The target was a KOW domain-containing protein from an Acidobacteriota bacterium.

Target sequence: MDDELQEKQQRRKPQVFRLGDTVRVLYGPFGSFTGKIEGINQAKSLVKVKVAIFGRDKPLKLNFRAVEKVSDP

Starting nanobody, numbered sequentially along the chain: QVQLQESGGGLVQPGGSLRLSCAASGSPISDLAVGWYRQDPGKGRELVALILTDGDTFYAGSVKGRFTISRDNAKNTVYLEMSSLKPEDTAVYYCNAGLVIDDLLLESFWGQGTQVTVSS

A model of the two together, with the target as the first chain:
């Protein structure tokens, strides 16, 4: 586990995710890409995100800890 | 535990070709989304090619038409075939694998890196 990512998650306040929010993926081969939330499962702490990868969108499910909001209106 | 072993880097002249390998253990490669990244000293890692579990591929504009990502399930290995290499392709190349089950990214793993140097 990335110590820097783990430390960041421990110090952050809980984020409130809403459908249509833009989030950035924090790790994995999708790291630094962004996408819009299409679904939220609060019980499992998962978001379904349509991730934009070089101009094409792909669905991906991610734990809340694996994303951060990019723009918070 | 998924582990990744990169190989195939080296010194090559401009216009030359190399094939990088990212051999996986601990999971079938068919469950992995695999990206090749490169990194210049003092900079962050830049994704250059990605292959998803369904076999779809993506390329950064700077390498499209010159690099090809592929996988061989029997050898549990992902390849990056690089052609028409330029000095600006010089970097340490890393593979990153994300374990994906039912479209859920569970965790990811980095390889150790392999140096590619394109110089006269």
């Amino acid at each position: 586990m990335d110590d820097e990512l783990q430390e960041k998650q421990q110090r952050r306040k809980p984020q409130v995710f809403r459908l249509g929010d833009t989030v950035r993926v924090l790790y994995g081969p999708f790291g630094s890409f962004t996408g819009k939330i299409e679904g939220i499962n609060q019980a499992k702490s998962l978001v379904k995100v349509k991730v934009a990868i070089f101009g094409r969108d792909k669905p991906l499910k991610l734990n809340f800890r694996a994303v951060e909001k990019v723009s918070d209106p | 535990q998924v582990q990744l072993q990169e190989s195939g880097g080296g010194l090559v002249q401009p216009g030359g070709s190399l094939r990088l390998s990212c051999a996986a253990s601990g999971s079938p490669i068919s469950d992995l989304a695999v990206g090749w990244y490169r990194q210049d000293p003092g900079k962050g890692r830049e994704l250059v090619a990605l292959i998803l579990t369904d076999g779809d591929t993506f390329y950064a504009g700077s390498v499209k038409g010159r690099f090809t990502i592929s996988r061989d399930n029997a050898k549990n290995t992902v390849y990056l075939e690089m052609s028409s290499l330029k000095p600006e392709d010089t970097a340490v190349y890393y593979c990153n694998a994300g374990l994906v089950i039912d479209d859920l990214l569970l965790e990811s793993f980095w390889g150790q890196g392999t140096q590619v140097t394109v110089s006269s």

Every structure and outcome here came from computational prediction, and none was measured at the bench.

The first variant, A33F with N96A, was predicted to bind more tightly than the starting design. In CDR1, Ala33 had touched only target Phe30, whereas the new ring also reached target Leu60, plausibly burying more hydrophobic surface. Ala96 in CDR3 kept contact with target Pro29, and binder Leu105 and Leu106 gained backbone hydrogen bonds to target Tyr27. Both replacements were carried forward in the new parent.

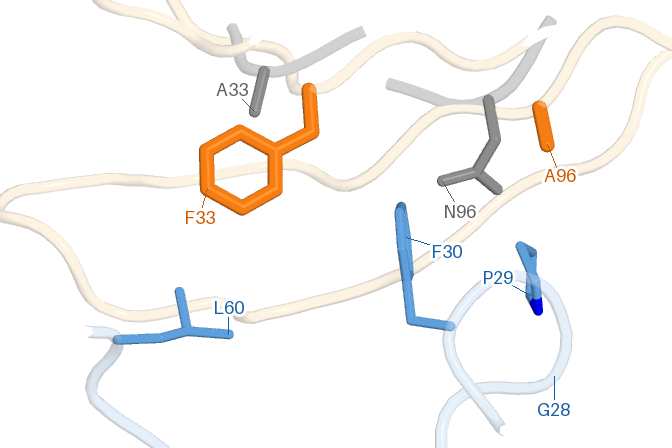
A33F and N96A beside target Gly28, Pro29, Phe30 and Leu60, with old side chains gray, new ones orange and target residues blue. These views use one predicted model apiece and draw its polar contacts as dashes; a bond that most other predictions lack is treated as absent in the text.

F58D with L106I was computed to be strongly unfavorable, and the parent stayed. Phe58 in CDR2 had lain against target Ile53, Phe54, Arg56 and Lys58. Aspartate formed a salt bridge with Arg56 but lost Ile53 and Lys58, while Ile106 preserved the backbone bond to target Tyr27. The added charge apparently could not make up for a broad aromatic contact.

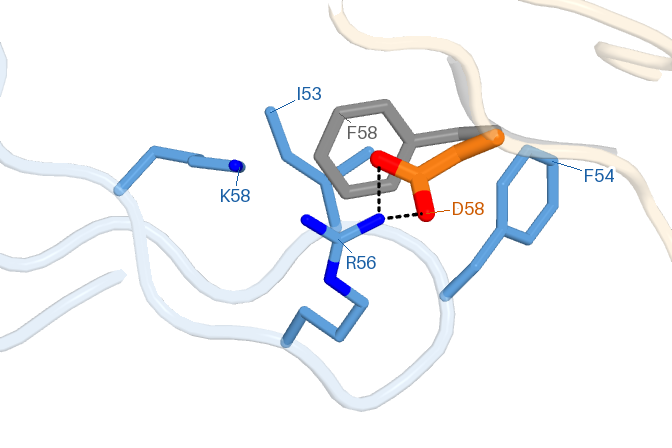
F58D with target Ile53, Phe54, Arg56 and Lys58.

Combining D56E and S108M was expected to reduce affinity sharply. Glu56 retained the salt bridges to target Arg56 and Lys58. In CDR3, however, Ser108 had nestled against target Tyr27, Pro29 and Phe30, and methionine found no steady contact. The neighboring backbone bonds to Tyr27 also disappeared, suggesting that the longer side chain did not fit.

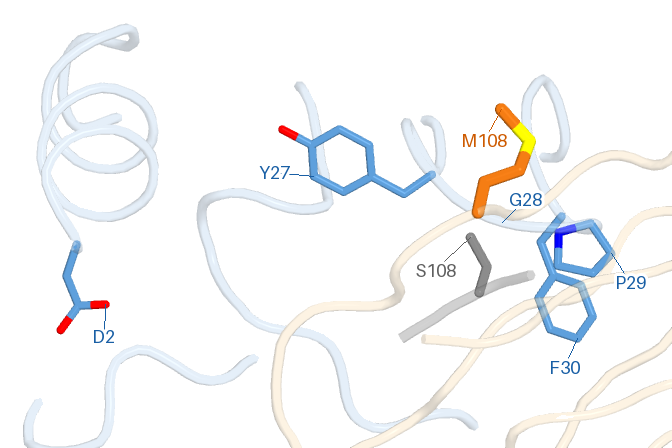
S108M with target Asp2, Tyr27, Gly28, Pro29 and Phe30.

The CDR3 pair G98D and L106M was predicted to be highly deleterious. Gly98 had only grazed target Phe30, whereas aspartate pressed against target Gly28 and Pro29, with no positive partner to offset its burial. Met106 lost the bond to target Tyr27, and binder Asp103 lost its backbone pairing with target Lys61, so the loop may have been displaced.

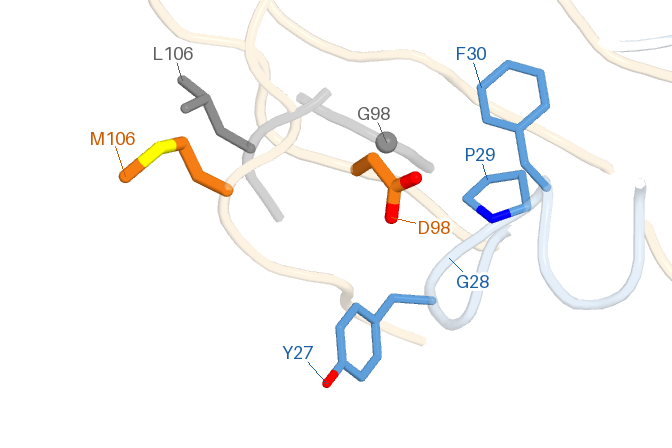
G98D and L106M near target Tyr27, Gly28, Pro29 and Phe30.

With L50I and S108L, the nanobody was predicted to bind far more weakly. CDR2 residue 50 traded target Phe33 and Ile53 for Pro29 and Phe30. Leu108 touched target Gly28 and Pro29 but lost Tyr27 and Phe30. Like the methionine result, this hinted at limited room around position 108, although the branched isoleucine could also have contributed.

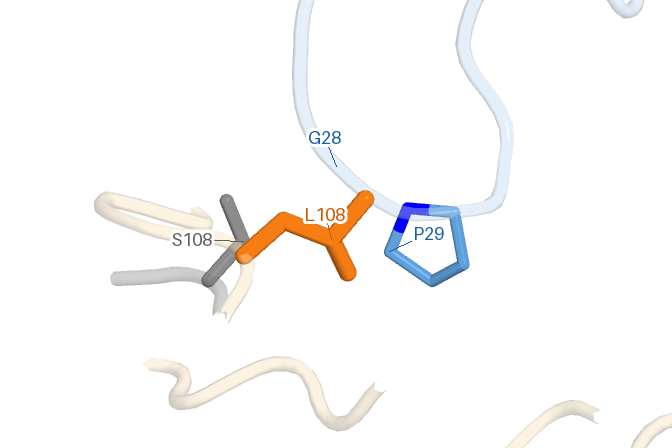
S108L near target Gly28 and Pro29, with the old binder laid onto the new pose.

F33A together with D102G was computed to be unfavorable. Returning to alanine kept target Phe30 but gave up Leu60, and Gly102 in CDR3 lacked the backbone hydrogen bond that aspartate had made to target Lys61. The result fitted a useful role for the ring at position 33 without isolating it.

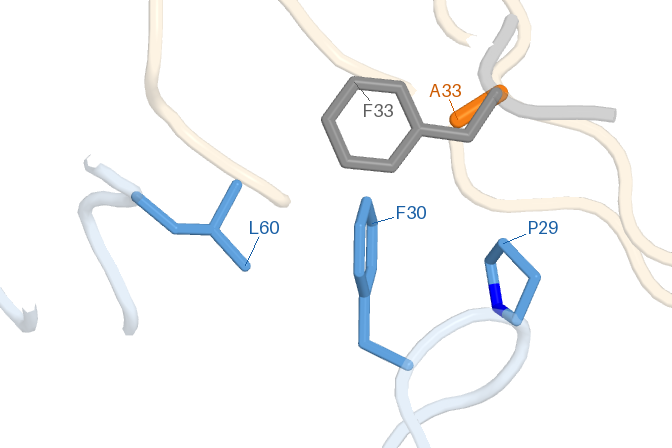
F33A with target Pro29, Phe30 and Leu60.

At the same positions, F33V and D102S were expected to reduce affinity greatly. The pose shifted, leaving Val33 against target Tyr27, Pro29 and Phe30 but away from Leu60. Ser102 made no stable contact, and binder Asp103 and Leu104 lost their hold on target Lys61. Valine, though hydrophobic, may have been too short to stand in for phenylalanine.

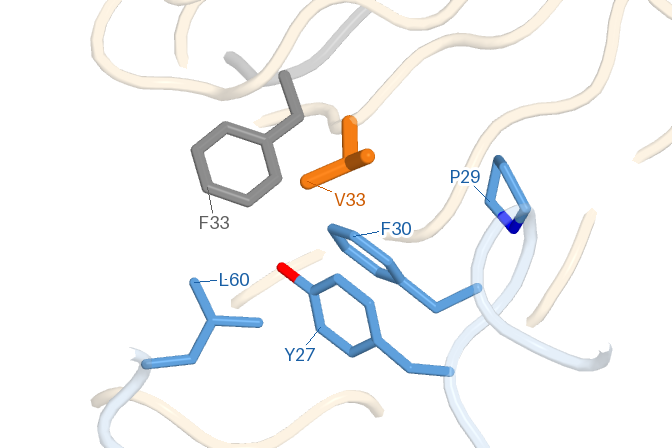
F33V with target Tyr27, Pro29, Phe30 and Leu60.

The variant carrying T57L and E107D was predicted to be beneficial and became the parent. Leu57 in CDR2 made the same backbone hydrogen bond to target Arg56 as threonine had, and CDR3 residue 107 still only brushed target Tyr27. No new contact appeared to explain the gain.

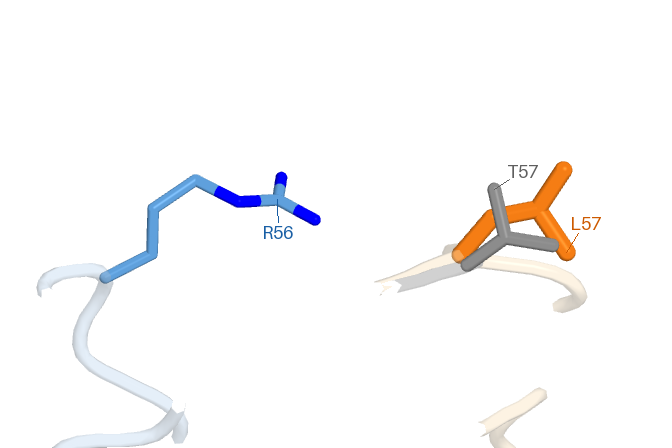
T57L beside target Arg56.

D54L with A96D was computed to be very unfavorable. Leucine removed the salt bridge between CDR2 residue 54 and target Lys58 and offered nothing in exchange. Asp96 scarcely reached target Gly28 and Pro29, where alanine had rested against the proline, and binder Leu105 lost target Phe30 and Leu60. Removing a paired charge and adding an unpaired one were both plausible costs.

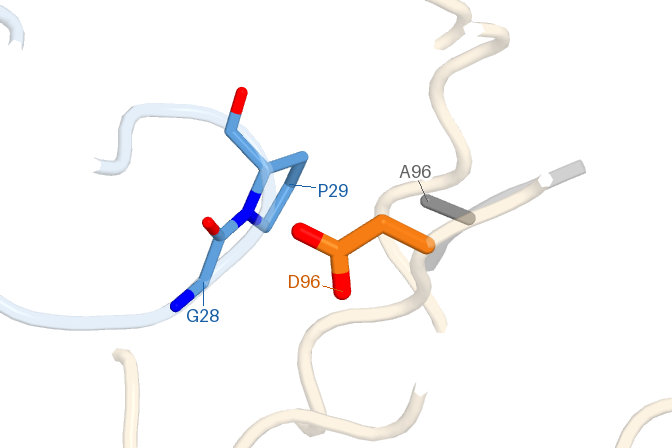
A96D near target Gly28 and Pro29.

Introducing F33R and D107K gave a variant predicted to bind much more weakly. Arg33 kept target Phe30 but not Leu60, and Lys107 lost even the marginal contact with target Tyr27. The pose moved, and binder residues 102 and 103 lost their backbone bonds to target Lys61. Added positive charge probably suited neither the hydrophobic patch nor its basic surroundings.

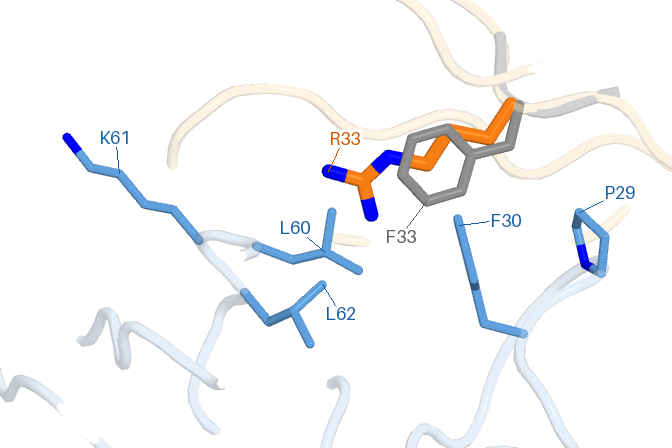
F33R with target Pro29, Phe30, Leu60, Lys61 and Leu62, the old binder laid onto the new pose.

A large loss of affinity was expected from L50A with L104E. Alanine no longer reached target Phe33 and Ile53. In CDR3, Leu104 had covered target Leu46, Lys61 and Leu62, but glutamate kept only Leu46 and formed no salt bridge with the lysine. Both replacements removed nonpolar contact, a likely reason for the decline.

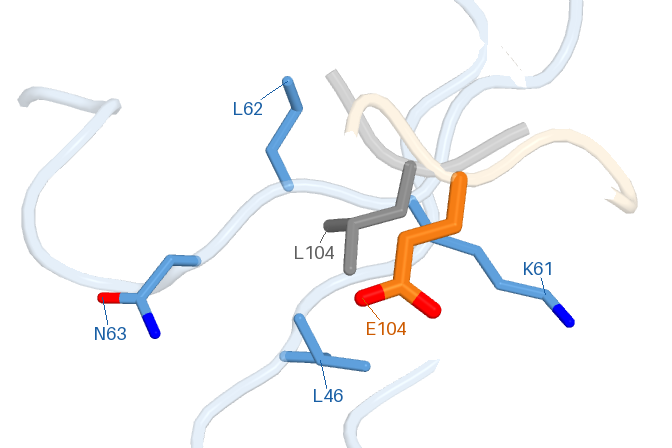
L104E with target Leu46, Lys61, Leu62 and Asn63.

Y59W and L104W together were predicted to be strongly deleterious. CDR2 residue 59 remained at the fringe of target Phe54. Trp104 kept leucine's partners and added target Asn63, while binder Asp102 lost its bond to target Lys61. These modest changes did not readily explain so large a drop, and the wider contact was no guide to the outcome.

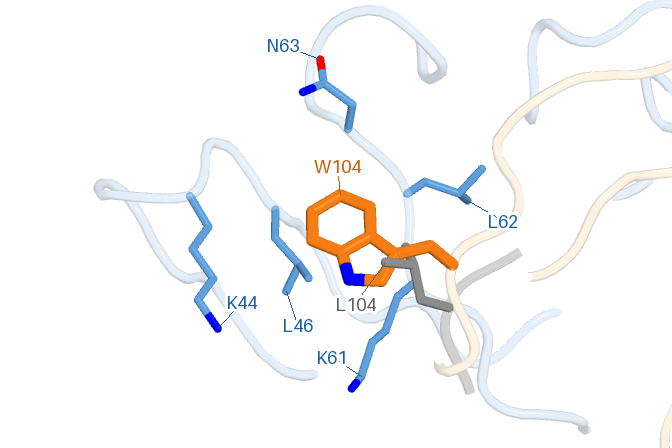
L104W with target Lys44, Leu46, Lys61, Leu62 and Asn63.

L50F with A97I was computed to be highly unfavorable. In the parent, Leu50 had met target Phe33 and Ile53, and Ala97 in CDR3 lay at the edge of target Phe30. The variant could not be placed reliably, so crowding by the larger side chains remained only a guess.

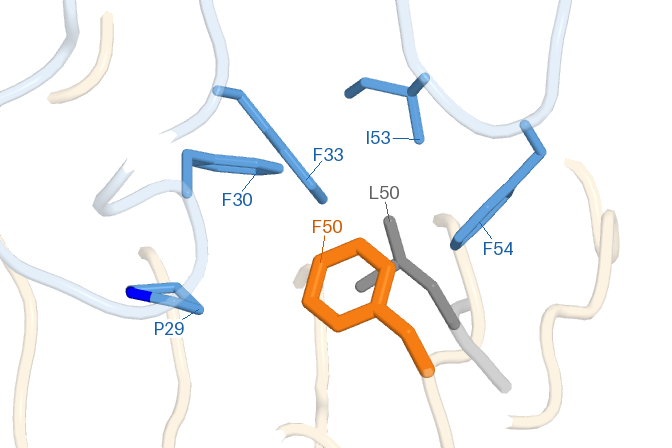
L50F with target Pro29, Phe30, Phe33, Ile53 and Phe54.

Pairing F33V with D56S was expected to reduce affinity substantially. Val33 touched target Pro29 and Phe30 and again missed Leu60. Ser56 lost the salt bridges to target Arg56 and Lys58, and a new one between binder Asp102 and target Lys61 evidently did not compensate.

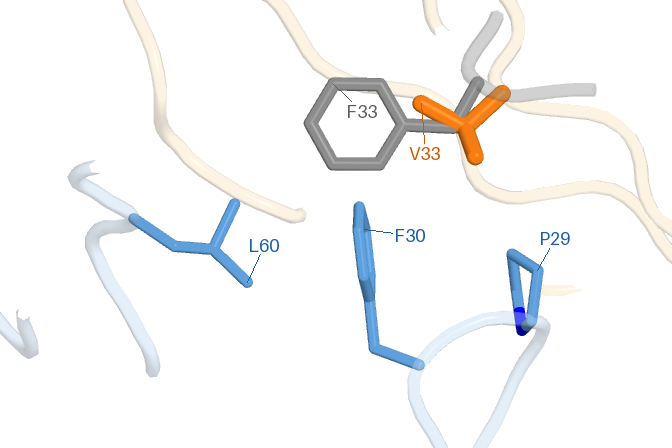
F33V with target Pro29, Phe30 and Leu60.

The variant with D54L and L105G was predicted to bind far more weakly. Its pose was too uncertain to assign contacts. In the parent, Asp54 had paired with target Lys58, and Leu105 had lain among target Tyr27, Phe30, Leu60 and Leu62 while bonding to the Lys61 backbone. Glycine presumably emptied that hydrophobic site and loosened CDR3.

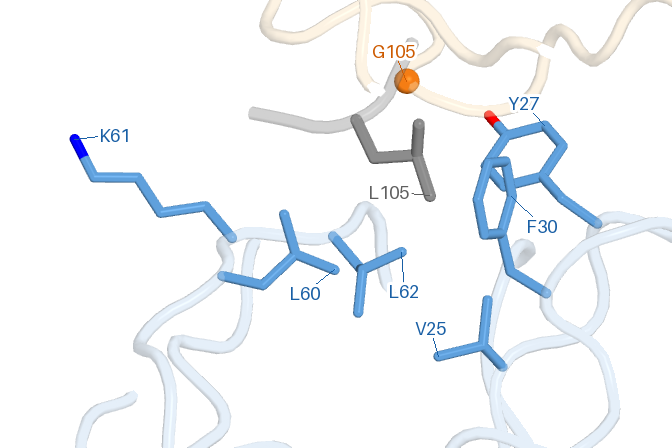
L105G with target Val25, Tyr27, Phe30, Leu60, Lys61 and Leu62, the variant laid onto the earlier design's pose.

D103G with D107E was predicted to be neutral, and the parent was retained. Gly103 preserved the hydrogen bond to target Lys61, which ran between backbones and so needed no side chain. Glu107, like aspartate, only skimmed target Tyr27.

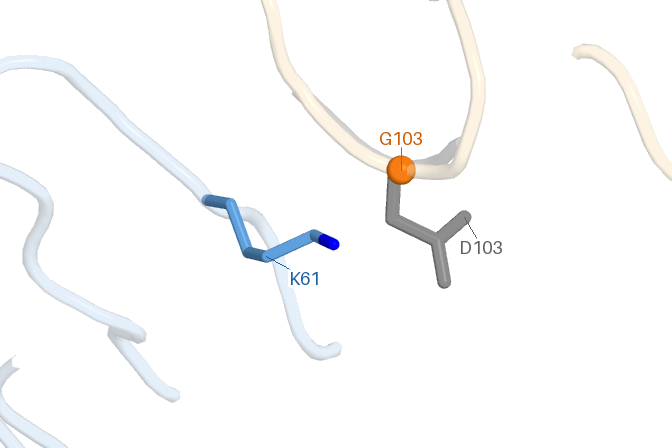
D103G beside target Lys61.

L52F combined with S108A was expected to enhance affinity. In CDR2, Leu52 had contacted target Lys58, and phenylalanine extended to Leu60 as well. Ala108 kept target Tyr27, Pro29 and Phe30, its small nonpolar side chain plausibly fitting where methionine and leucine had not. Binder Tyr37 and Ala96 also gained target Phe30, although Leu50 lost target Ile53 and Asp102 its bond to target Lys61. This variant became the parent.

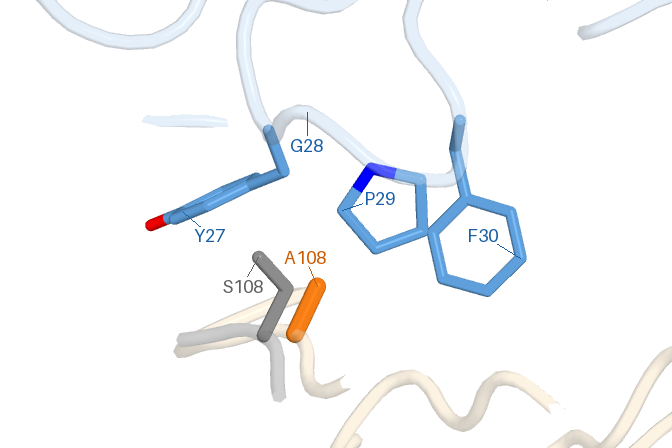
S108A with target Tyr27, Gly28, Pro29 and Phe30.

D54F with Y59F was computed to be unfavorable and was not kept. Binder residue 54 lost its salt bridge to target Lys58 without finding another partner, while Phe59 stayed marginal to target Phe54. Binder Asp56 also lost its salt bridge to target Arg56. As with leucine at position 54, the lost charge pairing was a likely cost.

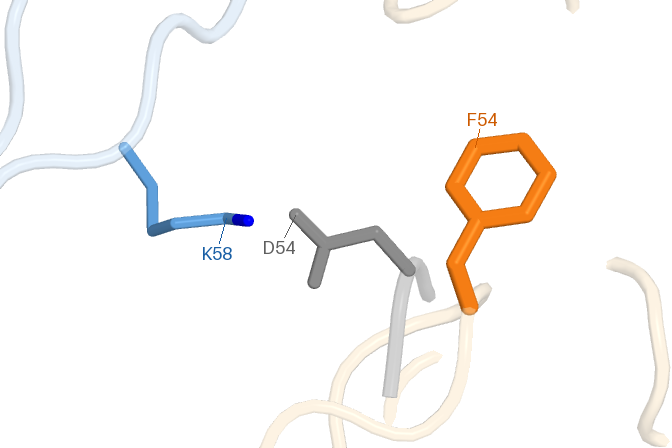
D54F beside target Lys58.

The best design carried A33F, L52F, T57L, N96A, E107D and S108A. It had a confidently modelled interface and was predicted to bind much more tightly than the starting nanobody.

Final sequence: QVQLQESGGGLVQPGGSLRLSCAASGSPISDLFVGWYRQDPGKGRELVALIFTDGDLFYAGSVKGRFTISRDNAKNTVYLEMSSLKPEDTAVYYCAAGLVIDDLLLDAFWGQGTQVTVSS

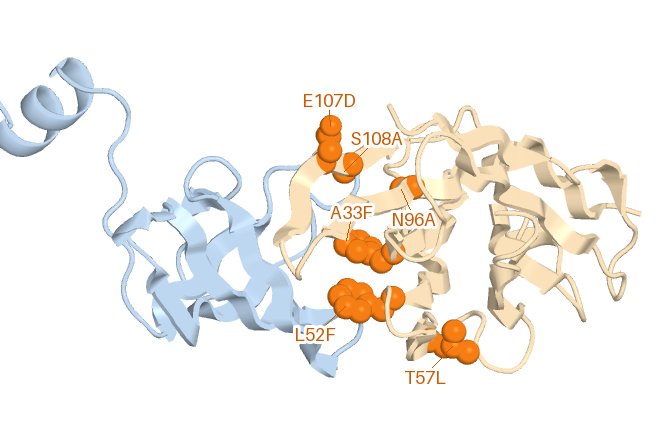
The final complex, with the target pale blue, the binder pale orange and side chains that differ from the start as orange spheres.

Because replacements came in pairs, preferences at single positions remained inferences. The predictions favored aromatic rings at binder positions 33 and 52, reaching target Leu60, and at 58, against target Ile53 and Phe54. They favored leucine at 50, beside target Phe33, and at 104 and 105, where CDR3 covered target Leu46, Leu60 and Leu62 and bonded through its backbone to target Lys61 and Tyr27. Small, uncharged residues suited binder positions 96, 98 and 108 near the target's Tyr27 to Phe30 loop, and aspartates at 54 and 56 complemented target Lys58 and Arg56. The changes to avoid were bulk or charge against that loop, smaller or charged substitutes for the hydrophobic anchors, enlargement of Leu50 or Leu104, and removal of the CDR2 salt bridges.